# Side-chain preferences of a minibinder against a Methanothrix antitoxin

The target is an antitoxin from the archaeon Methanothrix, or possibly one domain of it.

Target sequence: MYEQIVQAVDKMKKGSPGYEGISAILNRYARGEIDLDEAYYDLLEAELIAMPKRCGMSAKRPVTAEDELRLKEKIHEKIKEDLH

Starting 93-residue minibinder: HPLTRRFYEAYRAARRRIENSLPGYAGDAELRAVKQEYLDRLDRLRAHYERRVAAARSDAEIRKIERLMIFPVRQKVVEYKAHVNYVLQERAQ

Backbone model:
Amino acid sequence: MYEQIVQAVDKMKKGSPGYEGISAILNRYARGEIDLDEAYYDLLEAELIAMPKRCGMSAKRPVTAEDELRLKEKIHEKIKEDLH
Amino acid sequence: HPLTRRFYEAYRAARRRIENSLPGYAGDAELRAVKQEYLDRLDRLRAHYERRVAAARSDAEIRKIERLMIFPVRQKVVEYKAHVNYVLQERAQ
Repeated sequence: MYEQIVQAVDKMKKGSPGYEGISAILNRYARGEIDLDEAYYDLLEAELIAMPKRCGMSAKRPVTAEDELRLKEKIHEKIKEDLH
Repeated sequence: HPLTRRFYEAYRAARRRIENSLPGYAGDAELRAVKQEYLDRLDRLRAHYERRVAAARSDAEIRKIERLMIFPVRQKVVEYKAHVNYVLQERAQ
């Protein structure tokens, strides 16, 4: 979940396929209008990210508030680039 | 009715699995907080599902919503168990 959203942010580029959909959903997340789970669902339903092939235990630690803060900062940075 | 039944079965099963976990840790405030967090996340997923179903224009759209949302419900149980294990591992260090 978290990793797929990070990858979507990293690939997010003005003019690329699906940019408007991804940026709209991620902006709502970054503003606190939806949570991380809701953002993930919206991206899946819009077919902007692929459903994982495996539902399994992650070896990585839980997603923390600091991880989400950094992700929100990255989203704001990417969206700000479009204003220039 | 088959359009929404599988989602509610998965939701109820996931909720029960988390609620009934860790019976020997009732006095552990940190693990109770983790349990409550994942119960709250499941309830928000249910509310999101209900909003999407209410906005759906066709049976085909409802079937798509159901297929997409059953996996994340089941994944919350996996994430909960991983979070509990992480807490216990940190205490052992």

The site on the target combines an acidic helix, where D37, E38, D42 and E45 surround Y40 and Y41, with a loop region running from M51 to P62. The binder faces it with its second and third helices. All structures and effects on binding described here are a model's predictions, presumably reasonable but not measured. Each variant is built on the current lead, the best design up to that point.

## 1. V78->A

In the starting binder, V78 of helix 3 rests against target G56. Alanine is predicted to strengthen binding greatly, and this variant becomes the current lead. A78 touches target C55, while binder Q75 and A82 gain hydrogen bonds to target Y40 and the K60 backbone, respectively. A smaller side chain probably lets the helix settle closer.

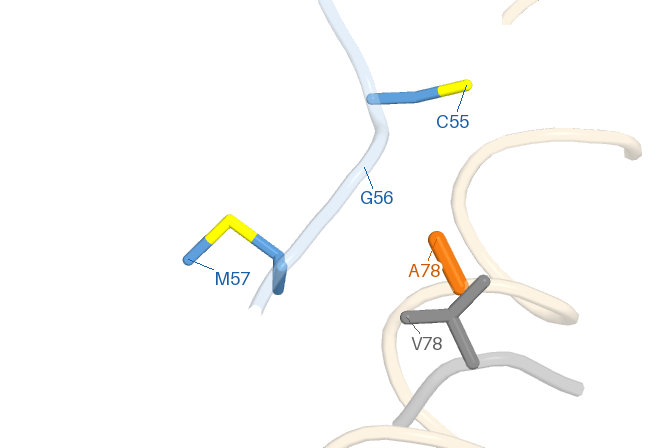
V78->A, with the old side chain in gray, the new in orange, and target C55, G56 and M57 in blue. These views use one predicted model apiece and draw its polar contacts as dashes; a bond that most other predictions lack is treated as absent in the text.

## 2. F71->N

Binder F71, on helix 3, covers target M51, P52, R54 and C55. With asparagine, the modelled interaction gets weaker. Only the M51 contact survives, suggesting that this amide does not make up for the lost packing.

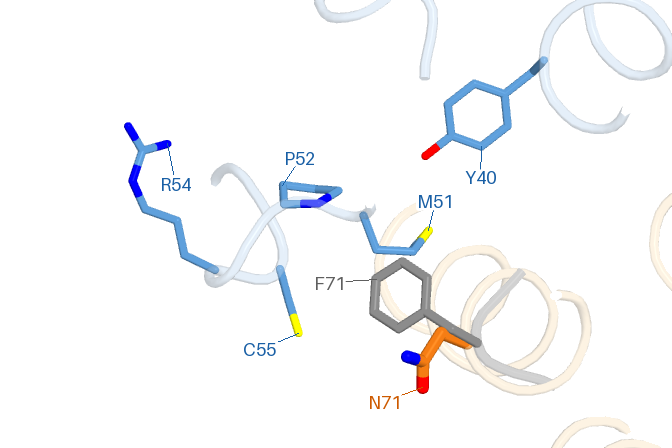
F71->N beside target M51, P52, R54 and C55.

## 3. R52->H and H83->Y

R52 on binder helix 2 forms a salt bridge with target E45, and H83 on helix 3 touches target P62. Together, the mutations are predicted to weaken binding sharply. H52 hydrogen-bonds to target D42 and E45, Y83 still meets P62, and binder L45 and P72 lose target Y41. The missing salt bridge may matter, but neither mutation is isolated.

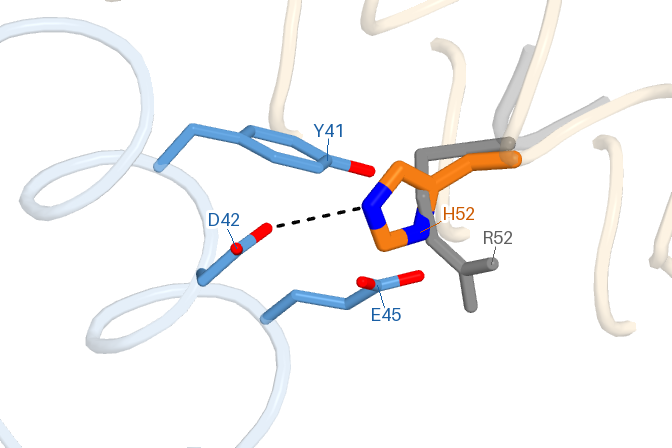
R52->H with target Y41, D42 and E45.

## 4. H48->R

H48, on binder helix 2, lies against target Y41. Arginine is predicted to strengthen binding and is carried forward. R48 keeps that contact, hydrogen-bonds to the Y41 backbone and forms salt bridges with target E38, D42 and E45. Its reach and positive charge appear to outweigh losses elsewhere, including binder R51's bridge to E38.

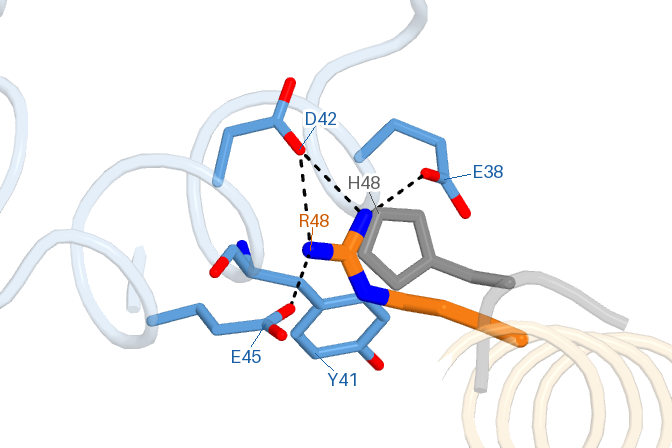
H48->R among target E38, Y41, D42 and E45.

## 5. E79->V

Binder E79, on helix 3, only grazes target M1. The modelled interaction weakens with valine. V79 has no lasting target contact, and binder K76 gains a hydrogen bond to target Y41. These changes do not explain the decline.

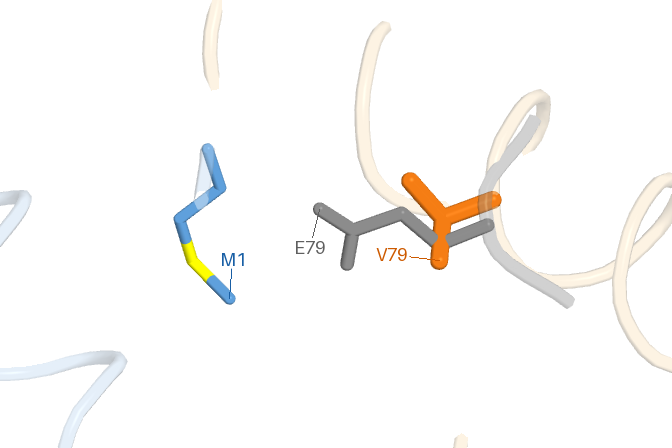
E79->V near target M1.

## 6. R48->I

The current lead's R48 engages target E38, Y41, D42 and E45. Isoleucine makes the modelled interaction much weaker. I48 touches E38 and Y41 but cannot pair with acids, and new bridges from binder R51 and R52 to E38 apparently fail to compensate.

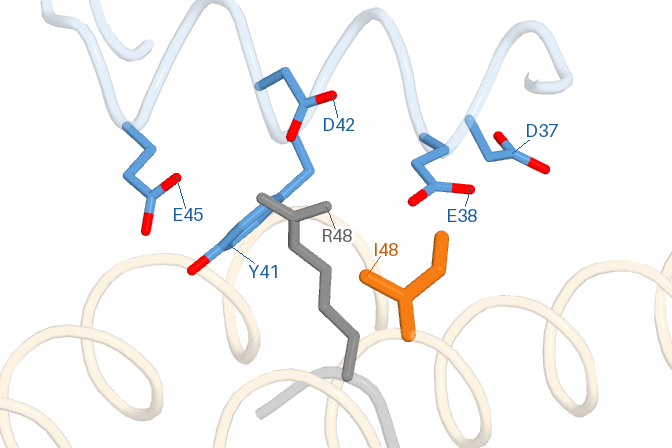
R48->I facing target E38, Y41, D42 and E45.

## 7. Y86->R

Near the end of binder helix 3, Y86 leans on target R61 and P62. A large loss of binding strength is predicted for arginine. R86 retains only P62, plausibly because a ring packs well along target R61 whereas another positive charge repels it.

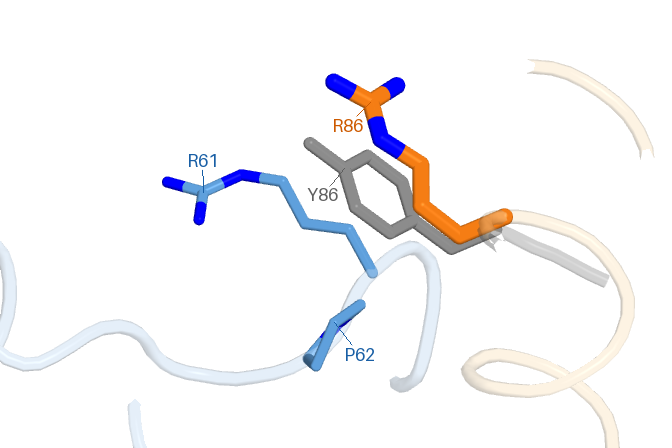
Y86->R beside target R61 and P62.

## 8. K76->R

K76, on binder helix 3, forms a salt bridge with target D37. The mutation is predicted to weaken binding. R76 keeps the bridge, touches target M1 and hydrogen-bonds to target Y41, so the contacts offer no clear cause.

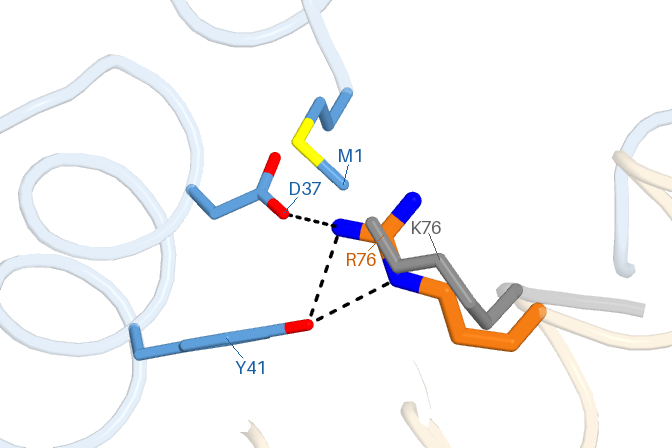
K76->R with target M1, D37 and Y41.

## 9. R48->G

This mutation removes the binder side chain spanning target E38, Y41, D42 and E45. The modelled interaction gets far weaker. G48 makes no stable contact, the binder shifts on the target, and binder R52 trades target E45 for E38. Lost charge pairing is the likely cause, perhaps compounded by glycine's low helix propensity.

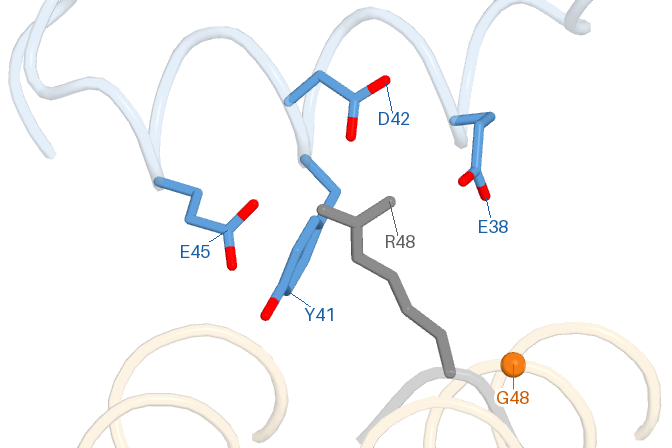
R48->G opposite target E38, Y41, D42 and E45.

## 10. A78->V

Binder A78 touches target C55. Restoring valine is predicted to weaken binding. V78 also reaches C55, but binder Q75 loses its hydrogen bond and packing with target Y40. This supports the inference that extra bulk here holds helix 3 away.

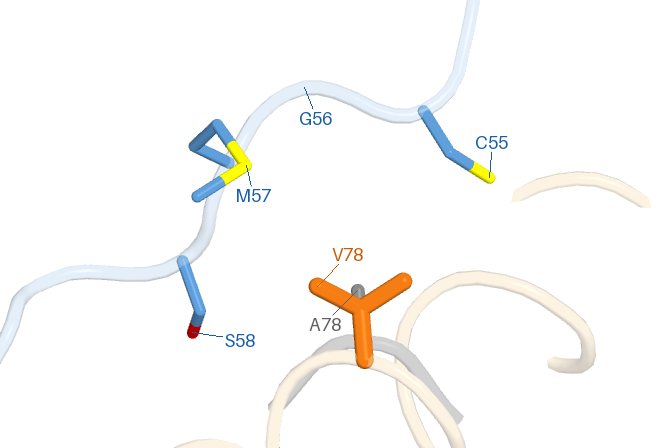
A78->V against target C55, G56, M57 and S58.

## 11. F71->D

Aspartate replaces the binder ring that covers target M51, P52, R54 and C55. Predicted binding is essentially unchanged, and the current lead keeps F71. Like asparagine, D71 touches only M51, so contacts do not explain their different outcomes. Longer-range attraction to target R54 might offset the lost packing.

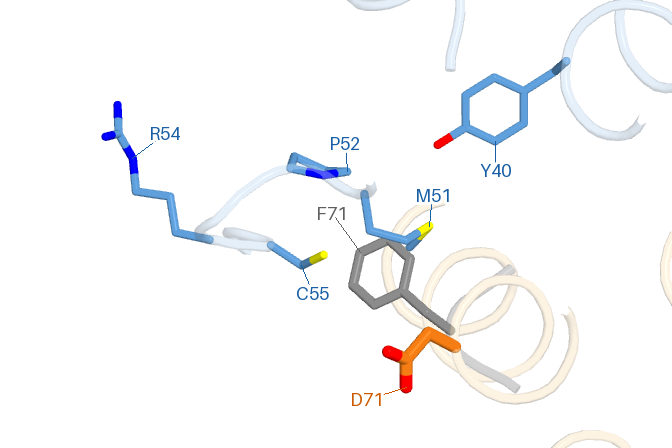
F71->D near target M51, P52, R54 and C55.

## 12. L45->Q

On binder helix 2, L45 sits against target Y41. Glutamine is predicted to weaken binding substantially. Q45 still touches Y41 and adds a hydrogen bond to it, which may not repay the cost of removing water from a polar amide.

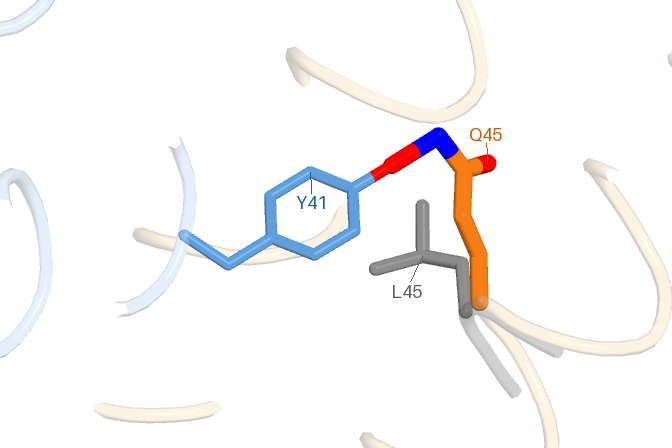
L45->Q next to target Y41.

## 13. R48->N and Y86->W

Binder R48 pairs with the target's acidic helix, while binder Y86 meets target R61 and P62. With both mutations, the modelled interaction becomes much weaker. W86 keeps the same partners, but N48 retains only packing against target Y41. The lost salt bridges would fit the other replacements of R48, although tryptophan's share is unknown.

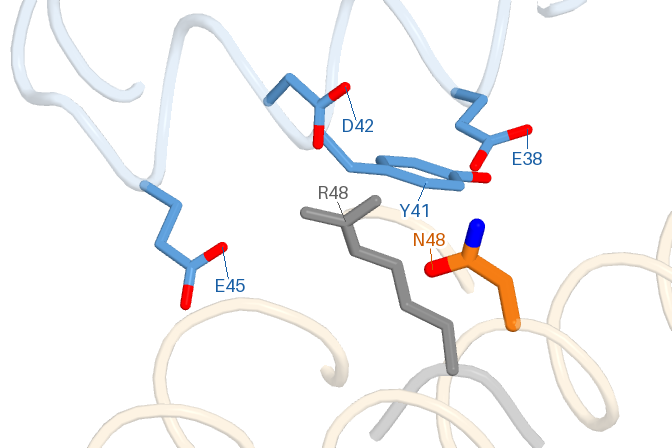
R48->N with target E38, Y41, D42 and E45.

## 14. Q75->W and H83->V

On binder helix 3, Q75 hydrogen-bonds to target Y40 and H83 touches target P62. Weaker binding is predicted for the pair. W75 leaves Y40 for target P52, R54, C55 and M57, while V83 stays on P62. Losing the hydrogen bond may contribute, but either mutation could be responsible.

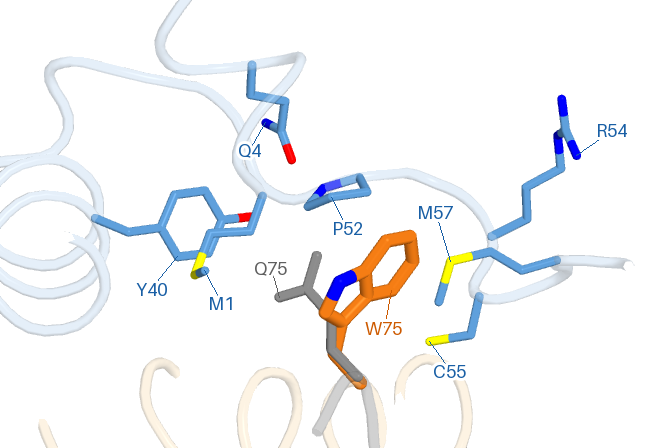
Q75->W among target Y40, P52, R54, C55 and M57.

## 15. H83->F

Here binder H83, the neighbor of target P62, changes alone. The modelled interaction gets weaker. F83 keeps the same contact, leaving the preference for histidine unexplained.

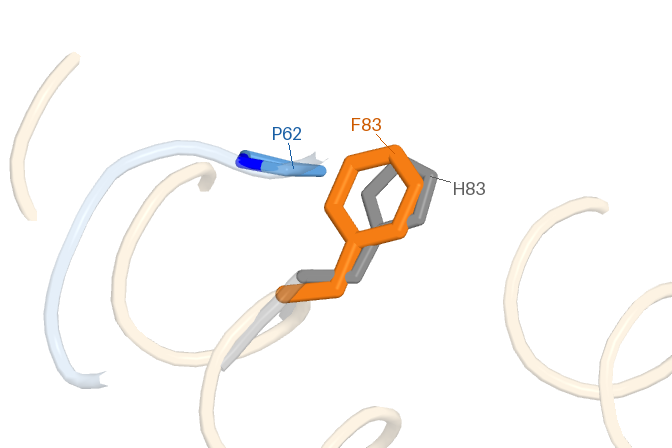
H83->F beside target P62.

## 16. R44->K and A82->M

In the current lead, R44 on helix 2 has no persistent target partner, and A82 on helix 3 just brushes target K60. The pair is predicted to strengthen binding, and both mutations are kept. K44 forms a salt bridge with target D35, and M82 lies across target M57, K60, R61 and P62. The gain could come from charge pairing, methionine's flexible fit against the loop, or both.

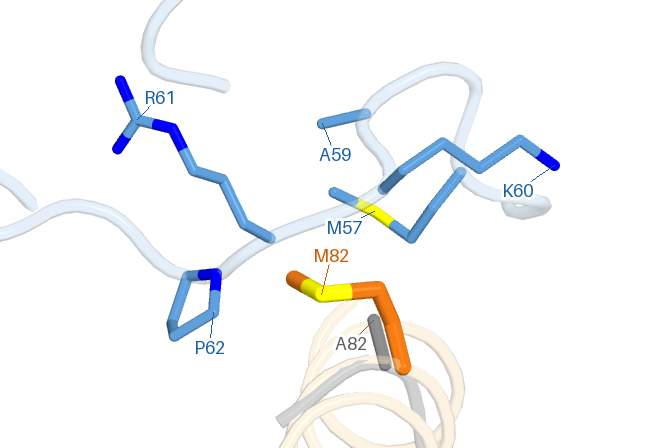
A82->M with target M57, K60, R61 and P62.

## 17. E79->K

Binder E79 now rests on target M57. Reversing its charge is predicted to weaken binding. K79 loses M57 and scarcely reaches target M1, while binder Q75 loses packing with target Y40. As with valine, binder K76 gains a hydrogen bond to target Y41, so the glutamate may help position that nearby lysine.

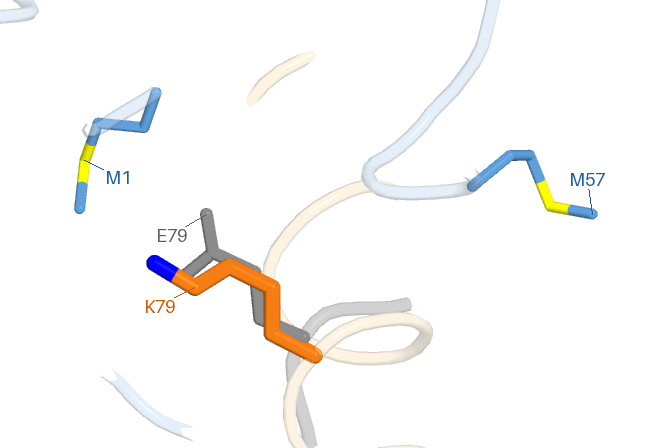
E79->K near target M1 and M57.

## What the target wants from a binder

The best design is variant 16, which carries R44->K, H48->R, V78->A and A82->M. Its interface is modelled with confidence, and it is predicted to bind much more strongly than the starting design.

Final sequence: HPLTRRFYEAYRAARRRIENSLPGYAGDAELRAVKQEYLDRLDKLRARYERRVAAARSDAEIRKIERLMIFPVRQKVAEYKMHVNYVLQERAQ

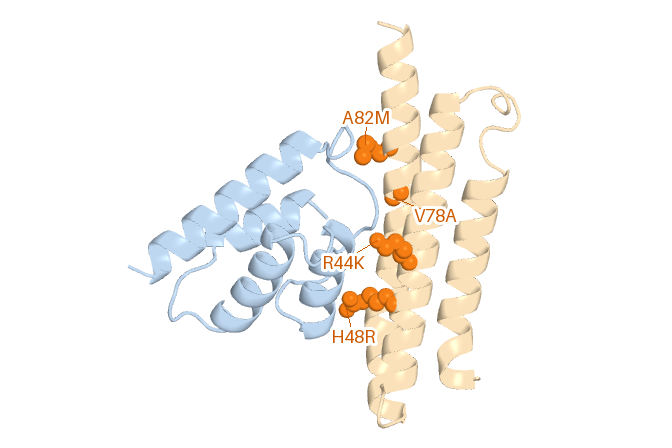
The final complex, with the target in pale blue, the binder in pale orange and side chains that differ from the start as orange spheres.

Against the target's acidic helix, the predictions favor long, positively charged side chains. Arginine at binder position 48 is the clearest case, reaching target E38, D42 and E45. Binder R41, K44, R52, K64 and K76 supply further salt bridges on and around that helix. Amid these charges, target Y41 favors nonpolar leucine over glutamine at binder position 45.

Along the target's loop, the predictions favor a small residue at binder position 78, which appears to let Q75 reach target Y40, together with binder E79, H83 and an aromatic Y86. Binder M82 extends the packing, although its benefit is seen only alongside K44. Binder position 71 does about equally well with phenylalanine or aspartate.

The predictions argue most strongly against removing arginine from binder position 48, placing glutamine at 45, placing arginine at 86, or combining H52 with Y83. They also disfavor binder N71, R76, V78, F83, and valine or lysine at 79. Added contacts alone are an unreliable guide, since both Q45 and R76 gain a hydrogen bond while predicted binding weakens.